# Fitting a minibinder to a charged, aromatic enzyme site

How can a small helical protein grip a site where greasy rings lie among charges of both signs? Aromatic side chains offer surfaces to bury, but charged groups covered along with them need partners to replace the water they lose. That is the problem posed by 2-amino-4-hydroxy-6-hydroxymethyldihydropteridine diphosphokinase, a folate-pathway enzyme, here from Actinomycetes.

Target sequence: MRAVISAGSNMEDSRAHLASVRAHFADVLVAASSLYATAPWGKTDQPDFLNQSLLIDAPLSPSQLLHQCQALEAAANRVRIERWGPRTLDVDIVDIEGFTSDDPVLTVPHPRAHLRAFVLAPWLELDPDATLGGERVADLLAGLDAEEREGVRRLED

Starting 84-residue binder: MTPDEAFERFLSKLRWWAGNPEDALKYLFDYMESWFRKRGLDEILEELKEYRERAFEKFKGNLEDFEEAVEIMEKIVEKAEALQ

A model of the two together, with the target as the first chain:
Amino acid sequence: MRAVISAGSNMEDSRAHLASVRAHFADVLVAASSLYATAPWGKTDQPDFLNQSLLIDAPLSPSQLLHQCQALEAAANRVRIERWGPRTLDVDIVDIEGFTSDDPVLTVPHPRAHLRAFVLAPWLELDPDATLGGERVADLLAGLDAEEREGVRRLED
Amino acid sequence: MTPDEAFERFLSKLRWWAGNPEDALKYLFDYMESWFRKRGLDEILEELKEYRERAFEKFKGNLEDFEEAVEIMEKIVEKAEALQ
Repeated sequence: MRAVISAGSNMEDSRAHLASVRAHFADVLVAASSLYATAPWGKTDQPDFLNQSLLIDAPLSPSQLLHQCQALEAAANRVRIERWGPRTLDVDIVDIEGFTSDDPVLTVPHPRAHLRAFVLAPWLELDPDATLGGERVADLLAGLDAEEREGVRRLED
Repeated sequence: MTPDEAFERFLSKLRWWAGNPEDALKYLFDYMESWFRKRGLDEILEELKEYRERAFEKFKGNLEDFEEAVEIMEKIVEKAEALQ
């Protein structure tokens, strides 16, 4: 099963949290994107979000992948202090090749993927020919409002 | 997973997937409408759609207005749990 995963963190050692996701998937990792940064909204007295997307090819069902993503989050997110505060680690399924679901617990492709530059930009880096719902990821990214496109920044490692 | 557990997990990721308070309000309603539609809770879904229109009519674009919508949504989730 080929899948695109988005991992993000803006608390504690964000780079270490992202590295833990790569380490978990190391044996099935096809590619990892650069790190990207996005400014938070709501409670803005917190660090930028760092995210990294992974392309994996794993012998997992969609439900098994979801459970692994949730387990990674649980291992990192010991206590939630504020609803809109910093996040230690979020791990989300962006897309699964050949699979779709409208189940709100396991929606694939992610219902917001086409709207967010922090998803589309790393995905395009991983696969220049990527499509989402029959549309090219490159075209989706180019069609976003300038504010959304410019709100994500690729970082040097 | 219970409706309350699903809702709290969704809220924990909302700031990650939404870009601003107005976008977050839209995503909140889109998610909850999908949830109630999937569960066949048609009466609650209609209540939610009516509230959505009013919520956007009075929305001033700040975090406080969004948080008020979340509080009302929590009550709607509680109603949905009581029906199961």

All structures and changes in binding below are computed, and none is confirmed by measurement. Each candidate is made from the running best and compared with it. Swaps always refer to binder residues.

## E74->R

What does reversing this charge in helix 4 do?

Prediction: Expected binding is about the same, so the starting design stays. A salt bridge to target R83 gives way to like charges side by side. The binder's E8 also loses its bridge to R83, but its E71 forms one, which may compensate.

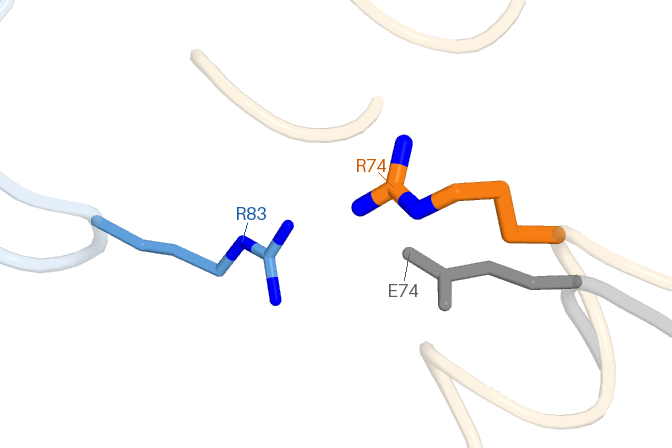
E74->R beside target R83, with the old side chain gray, the new one orange and target residues blue. Here and below, any dashes link polar atoms that lie close in one sampled model; a bond that most other predictions lack is treated as absent in the text.

## L63->Q + F66->R

What if two hydrophobic residues in helix 4 turn polar?

Prediction: The candidate is far less likely to bind, by the model, and is dropped. L63 lies against target G42 and F66 against target W84, whereas the variant cannot be placed reliably. Losing greasy cover for these loops is a plausible cause.

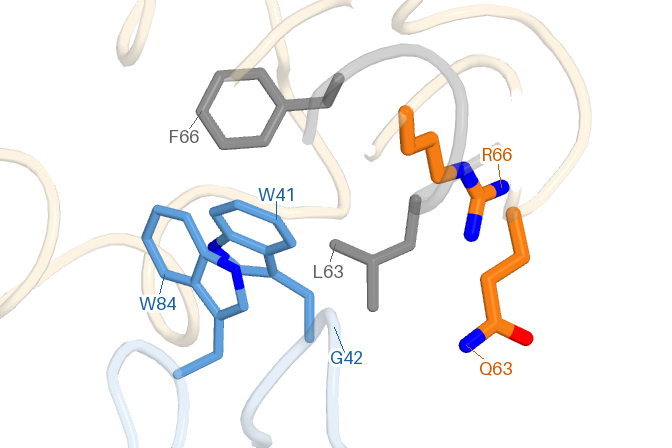
L63->Q + F66->R laid onto the earlier pose, with target W41, G42 and W84.

## S34->L + L63->K

How does leucine in helix 2 fare with lysine in helix 4?

Prediction: The pair is expected to make little difference and is not kept. L34 rests on target P104, which serine only grazes, while K63 gives up the contact with target G42. Position 63 evidently tolerates a polar residue, casting suspicion on F66->R in the previous candidate.

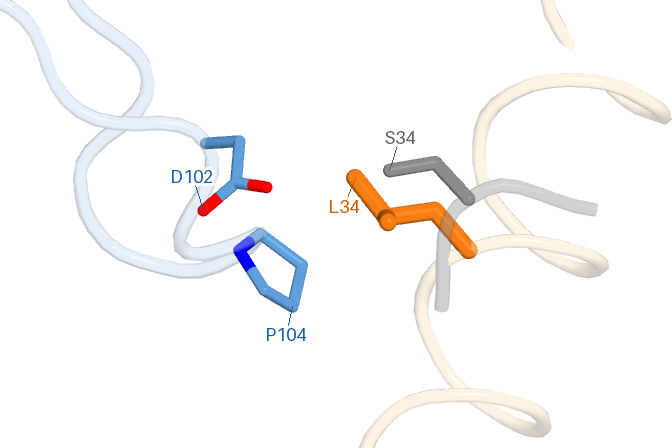
S34->L with target D102 and P104.

## W16->Y + W17->H

What happens when both tryptophans ending helix 1 shrink?

Prediction: This is expected to be a weaker binder and is set aside. W16 contacts target G8, F49, N51 and F118; Y16 keeps only F118, adding a backbone hydrogen bond to target R116. W17 reaches target D92, H110, R112, R116, F118 and V119, while H17 retains just H110. The smaller rings probably underfill the site.

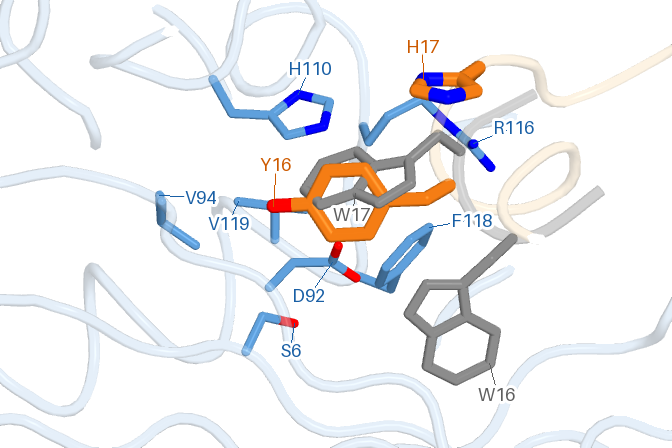
W16->Y + W17->H with target S6, D92, H110, R116, F118 and V119.

## E8->T

What does threonine do in place of this helix 1 glutamate?

Prediction: By the model, binding is about as likely as before, and E8 stays. Threonine is short and uncharged, and the salt bridge to target R83 disappears. That bridge seems dispensable, perhaps because water competes well for such charges.

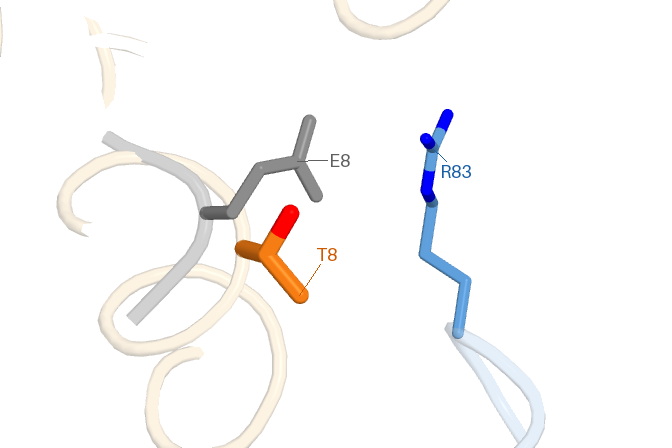
E8->T near target R83.

## E74->K

How does lysine fare at this helix 4 position?

Prediction: It is expected neither to help nor to hurt, so the running best stands. Like arginine, it replaces the bridge to target R83 with a nearby positive charge. No substitute bridge appears this time, suggesting that the original contributes little.

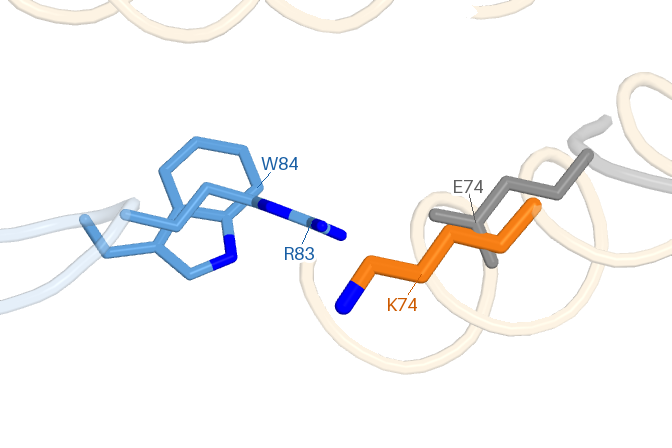
E74->K with target R83 and W84.

## R9->E + D23->H

What follows from changing charges in helices 1 and 2?

Prediction: The swaps are expected to hurt severely and are discarded. R9 touches target Q70 and pairs with target E73, while D23 pairs with target R112. The variant has no dependable placement. E9 would put acid against acid and H23 would give up a salt bridge, but their shares cannot be separated.

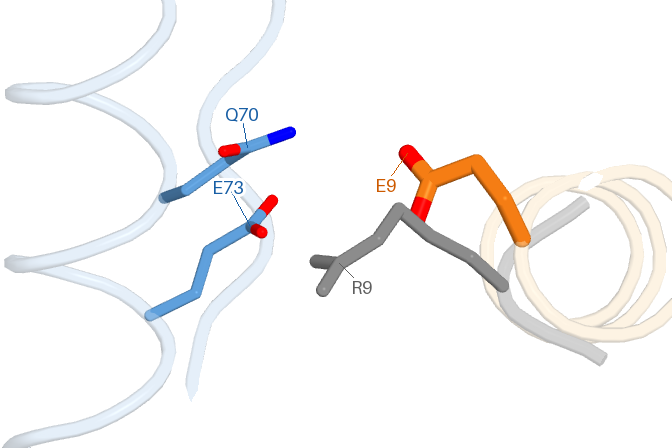
R9->E laid onto the earlier pose, with target Q70 and E73.

## E8->K + P21->W

What about lysine in helix 1 and tryptophan early in helix 2?

Prediction: The candidate is less likely to bind, by the model, and is left behind. K8 loses the bridge to target R83. W21 meets target W41 as proline does, but the binder shifts, and its R15 trades hydrogen bonds to target W41, Q46 and W84 for contacts with target N51 and D90. Since E8->T is tolerated, the bulky ring is a reasonable suspect.

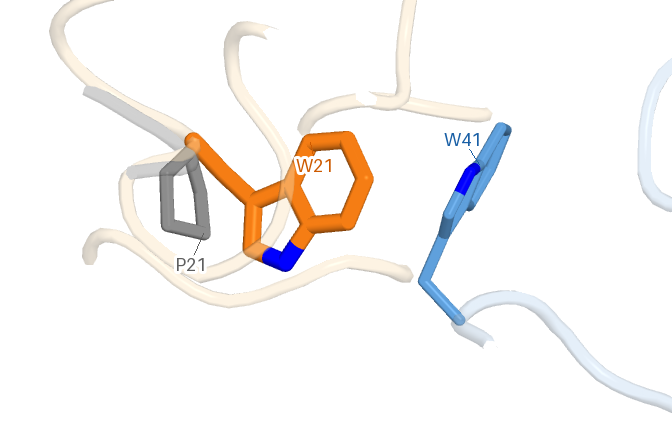
P21->W with target W41, the old binder laid onto the new pose.

## R9->K + E74->R

What if lysine in helix 1 accompanies arginine in helix 4?

Prediction: Expected strength is essentially level, and neither swap is adopted. K9 preserves the salt bridge to target E73, though not the contact with target Q70. R74 again sits near target R83 without apparent cost.

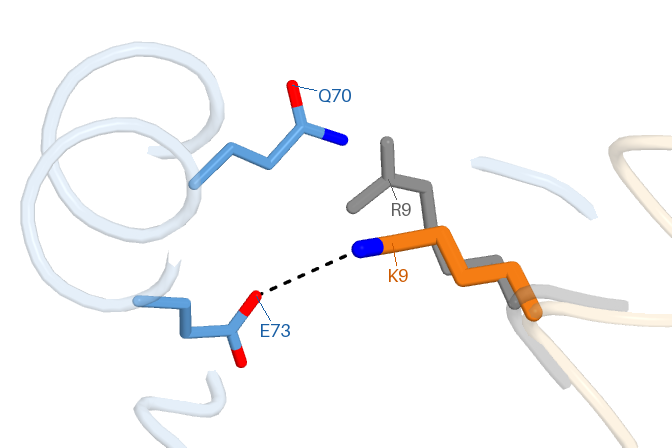
R9->K with target Q70 and E73.

## R15->Y + Y27->I

How do tyrosine in helix 1 and isoleucine in helix 2 fare?

Prediction: A much weaker binder is expected, so both swaps are dropped. R15 nestles among target W41, F49 and W84, hydrogen bonding to target Q46 and the backbone of W84 and G85. Y27 leans on target R112. The variant finds no convincing position, possibly because tyrosine cannot reproduce arginine's fan of hydrogen bond donors, though I27 may contribute.

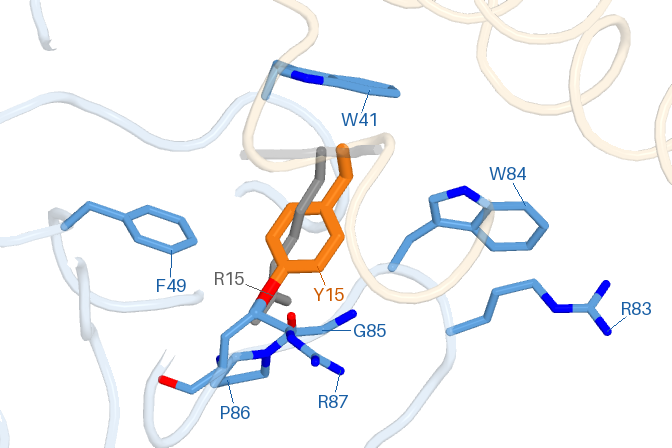
R15->Y with target W41, F49, R83, W84, G85 and R87.

## A24->E

What does glutamate do in place of this helix 2 alanine?

Prediction: This swap is expected to hurt badly, and A24 remains. Its methyl group sits against target W41, and with glutamate the complex can no longer be modelled with confidence. A longer, charged side chain probably lacks both room and a partner beside the ring.

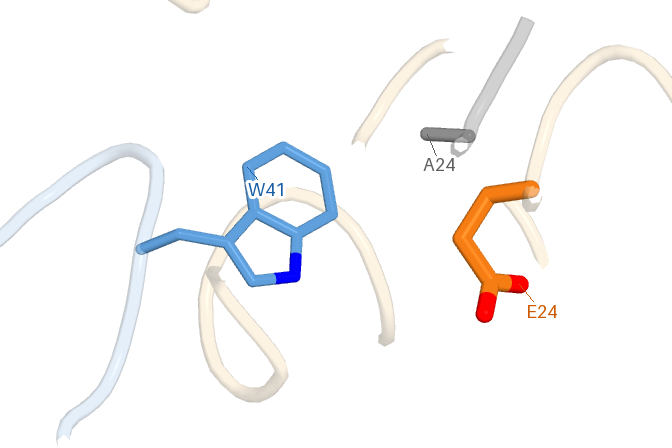
A24->E laid onto the earlier pose, with target W41.

## W16->R + K38->Y

What about arginine in helix 1 with tyrosine in helix 2?

Prediction: This is expected to be a stronger binder and becomes the running best. R16 keeps tryptophan's contacts with target G8, F49 and F118, hydrogen bonds to target S6, A7 and N51, and forms a salt bridge with target D92. Arginine's flat, charged tip seems suited to this mixed pocket. Y38 extends lysine's contact with target P104 to D102 and D103. Either swap, or both, could supply the gain.

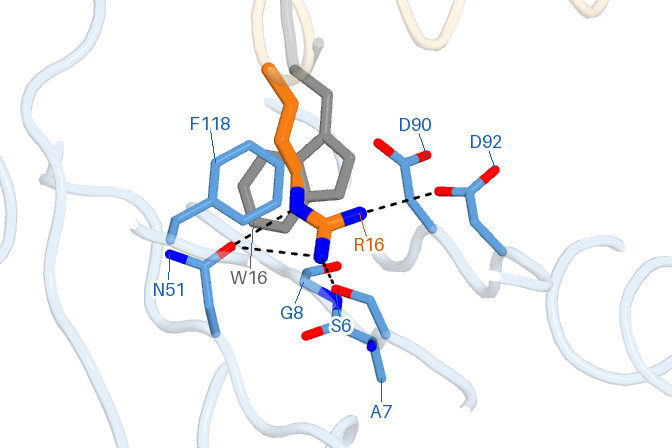
W16->R with target S6, A7, G8, N51, D90, D92 and F118.

## R9->Y

How does an aromatic ring fare at this helix 1 position?

Prediction: The swap is expected to help and is carried forward. Arginine's salt bridge to target E73 becomes a hydrogen bond, and the ring lies against target Q70 and E73. Positive charge is apparently unnecessary here, and broader surface contact may be worth more.

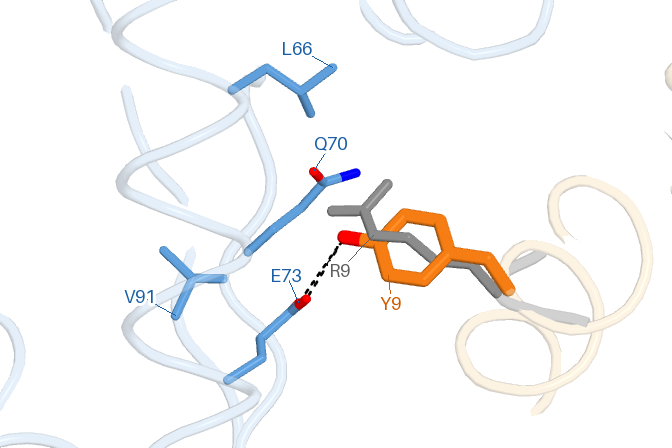
R9->Y with target L66, Q70, E73 and V91.

## Y27->Q + L63->Y

What if helix 2 loses a tyrosine and helix 4 gains one?

Prediction: The model finds binding about equally likely, so neither is kept. Q27 still touches target R112, and Y63 adds target W41 to leucine's contacts with G42, K43 and W84. The binder's M1 and F10 reach target V105, but its Y9 lets go of target E73, so gains and losses may cancel.

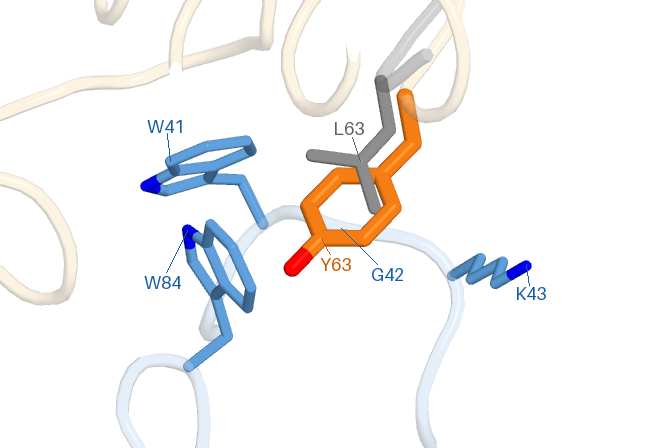
L63->Y with target W41, G42, K43 and W84.

## G19->R + Y27->Q

What does arginine in the loop after helix 1 do alongside glutamine in helix 2?

Prediction: The candidate is more likely to bind, by the model, and takes over as the running best. Glycine hardly reaches target W41 and R116, whereas R19 lies along R116 and forms salt bridges with target D145 and E148. Q27 maintains contact with target R112. Because Y27->Q also appears in the previous, level candidate, R19 is the likelier contributor, though it is not tested alone.

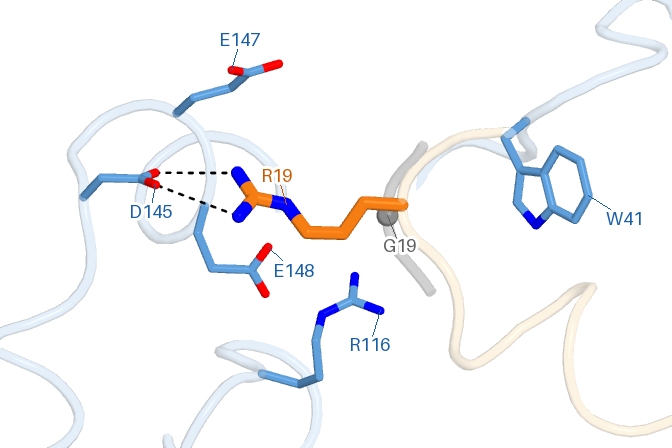
G19->R with target W41, R116, D145, E147 and E148.

## W17->F

What happens with phenylalanine at the end of helix 1?

Prediction: No real change in binding is expected, and W17 stays. F17 loses the hydrogen bond to target D92 but still contacts D92, H110, R112, F118 and V119. Hydrophobic filling therefore seems to matter more than that bond.

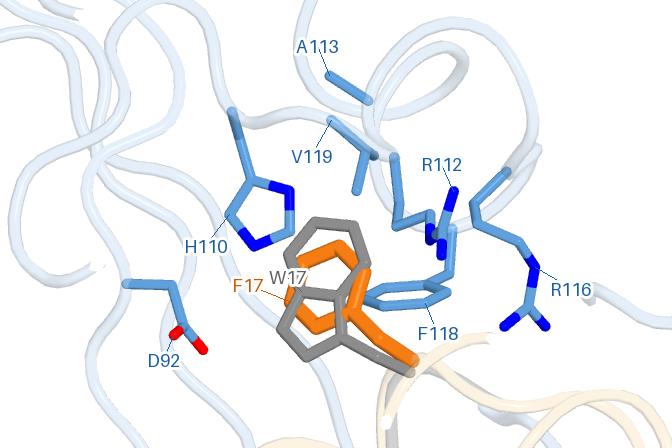
W17->F with target D92, H110, R112, A113, R116, F118 and V119.

## R9->Y + W16->R + G19->R + Y27->Q + K38->Y

These swaps make up the overall best design, which is expected to be a far stronger binder than the start and has a confidently modelled interface. Y9 shows no steady target contact in this complex, so its earlier contacts may not explain any lasting benefit.

Final sequence: MTPDEAFEYFLSKLRRWARNPEDALKQLFDYMESWFRYRGLDEILEELKEYRERAFEKFKGNLEDFEEAVEIMEKIVEKAEALQ

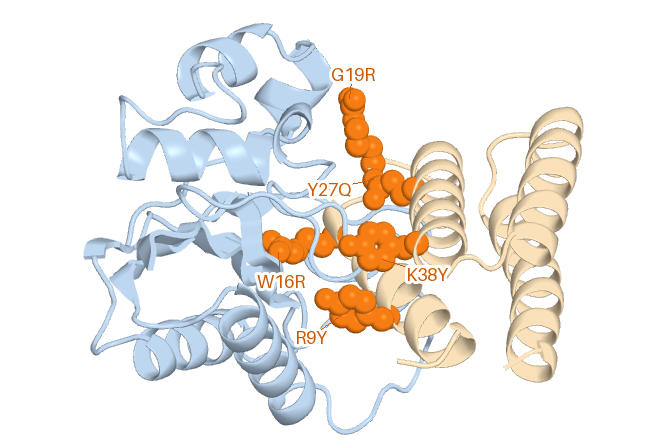
The final complex, with the target pale blue, the binder pale orange and side chains that differ from the start as orange spheres.

## What does this target want from a binder?

The predictions favor an interface centred on binder positions 15 to 19. Arginine suits 15, bonding to the backbone at target W84 and G85; 16, beside target D90 and D92; and 19, reaching target D145 and E148. Position 17 takes a large hydrophobic ring against target H110, F118 and V119. Of these, only position 17 is tested alone.

Around that core, the predictions favor alanine at 24 and proline at 21 against target W41, phenylalanine at 66 against target W84, and tyrosine at 9 and 38. Binder positions 8, 63 and 74 appear forgiving, and salt bridges to target R83 look optional.

The clearest thing to avoid is glutamate at 24. Paired swaps also caution against tryptophan at 21, arginine at 66, tyrosine at 15, shrinking 16 and 17 together, and an acid at 9 combined with losing the acid at 23.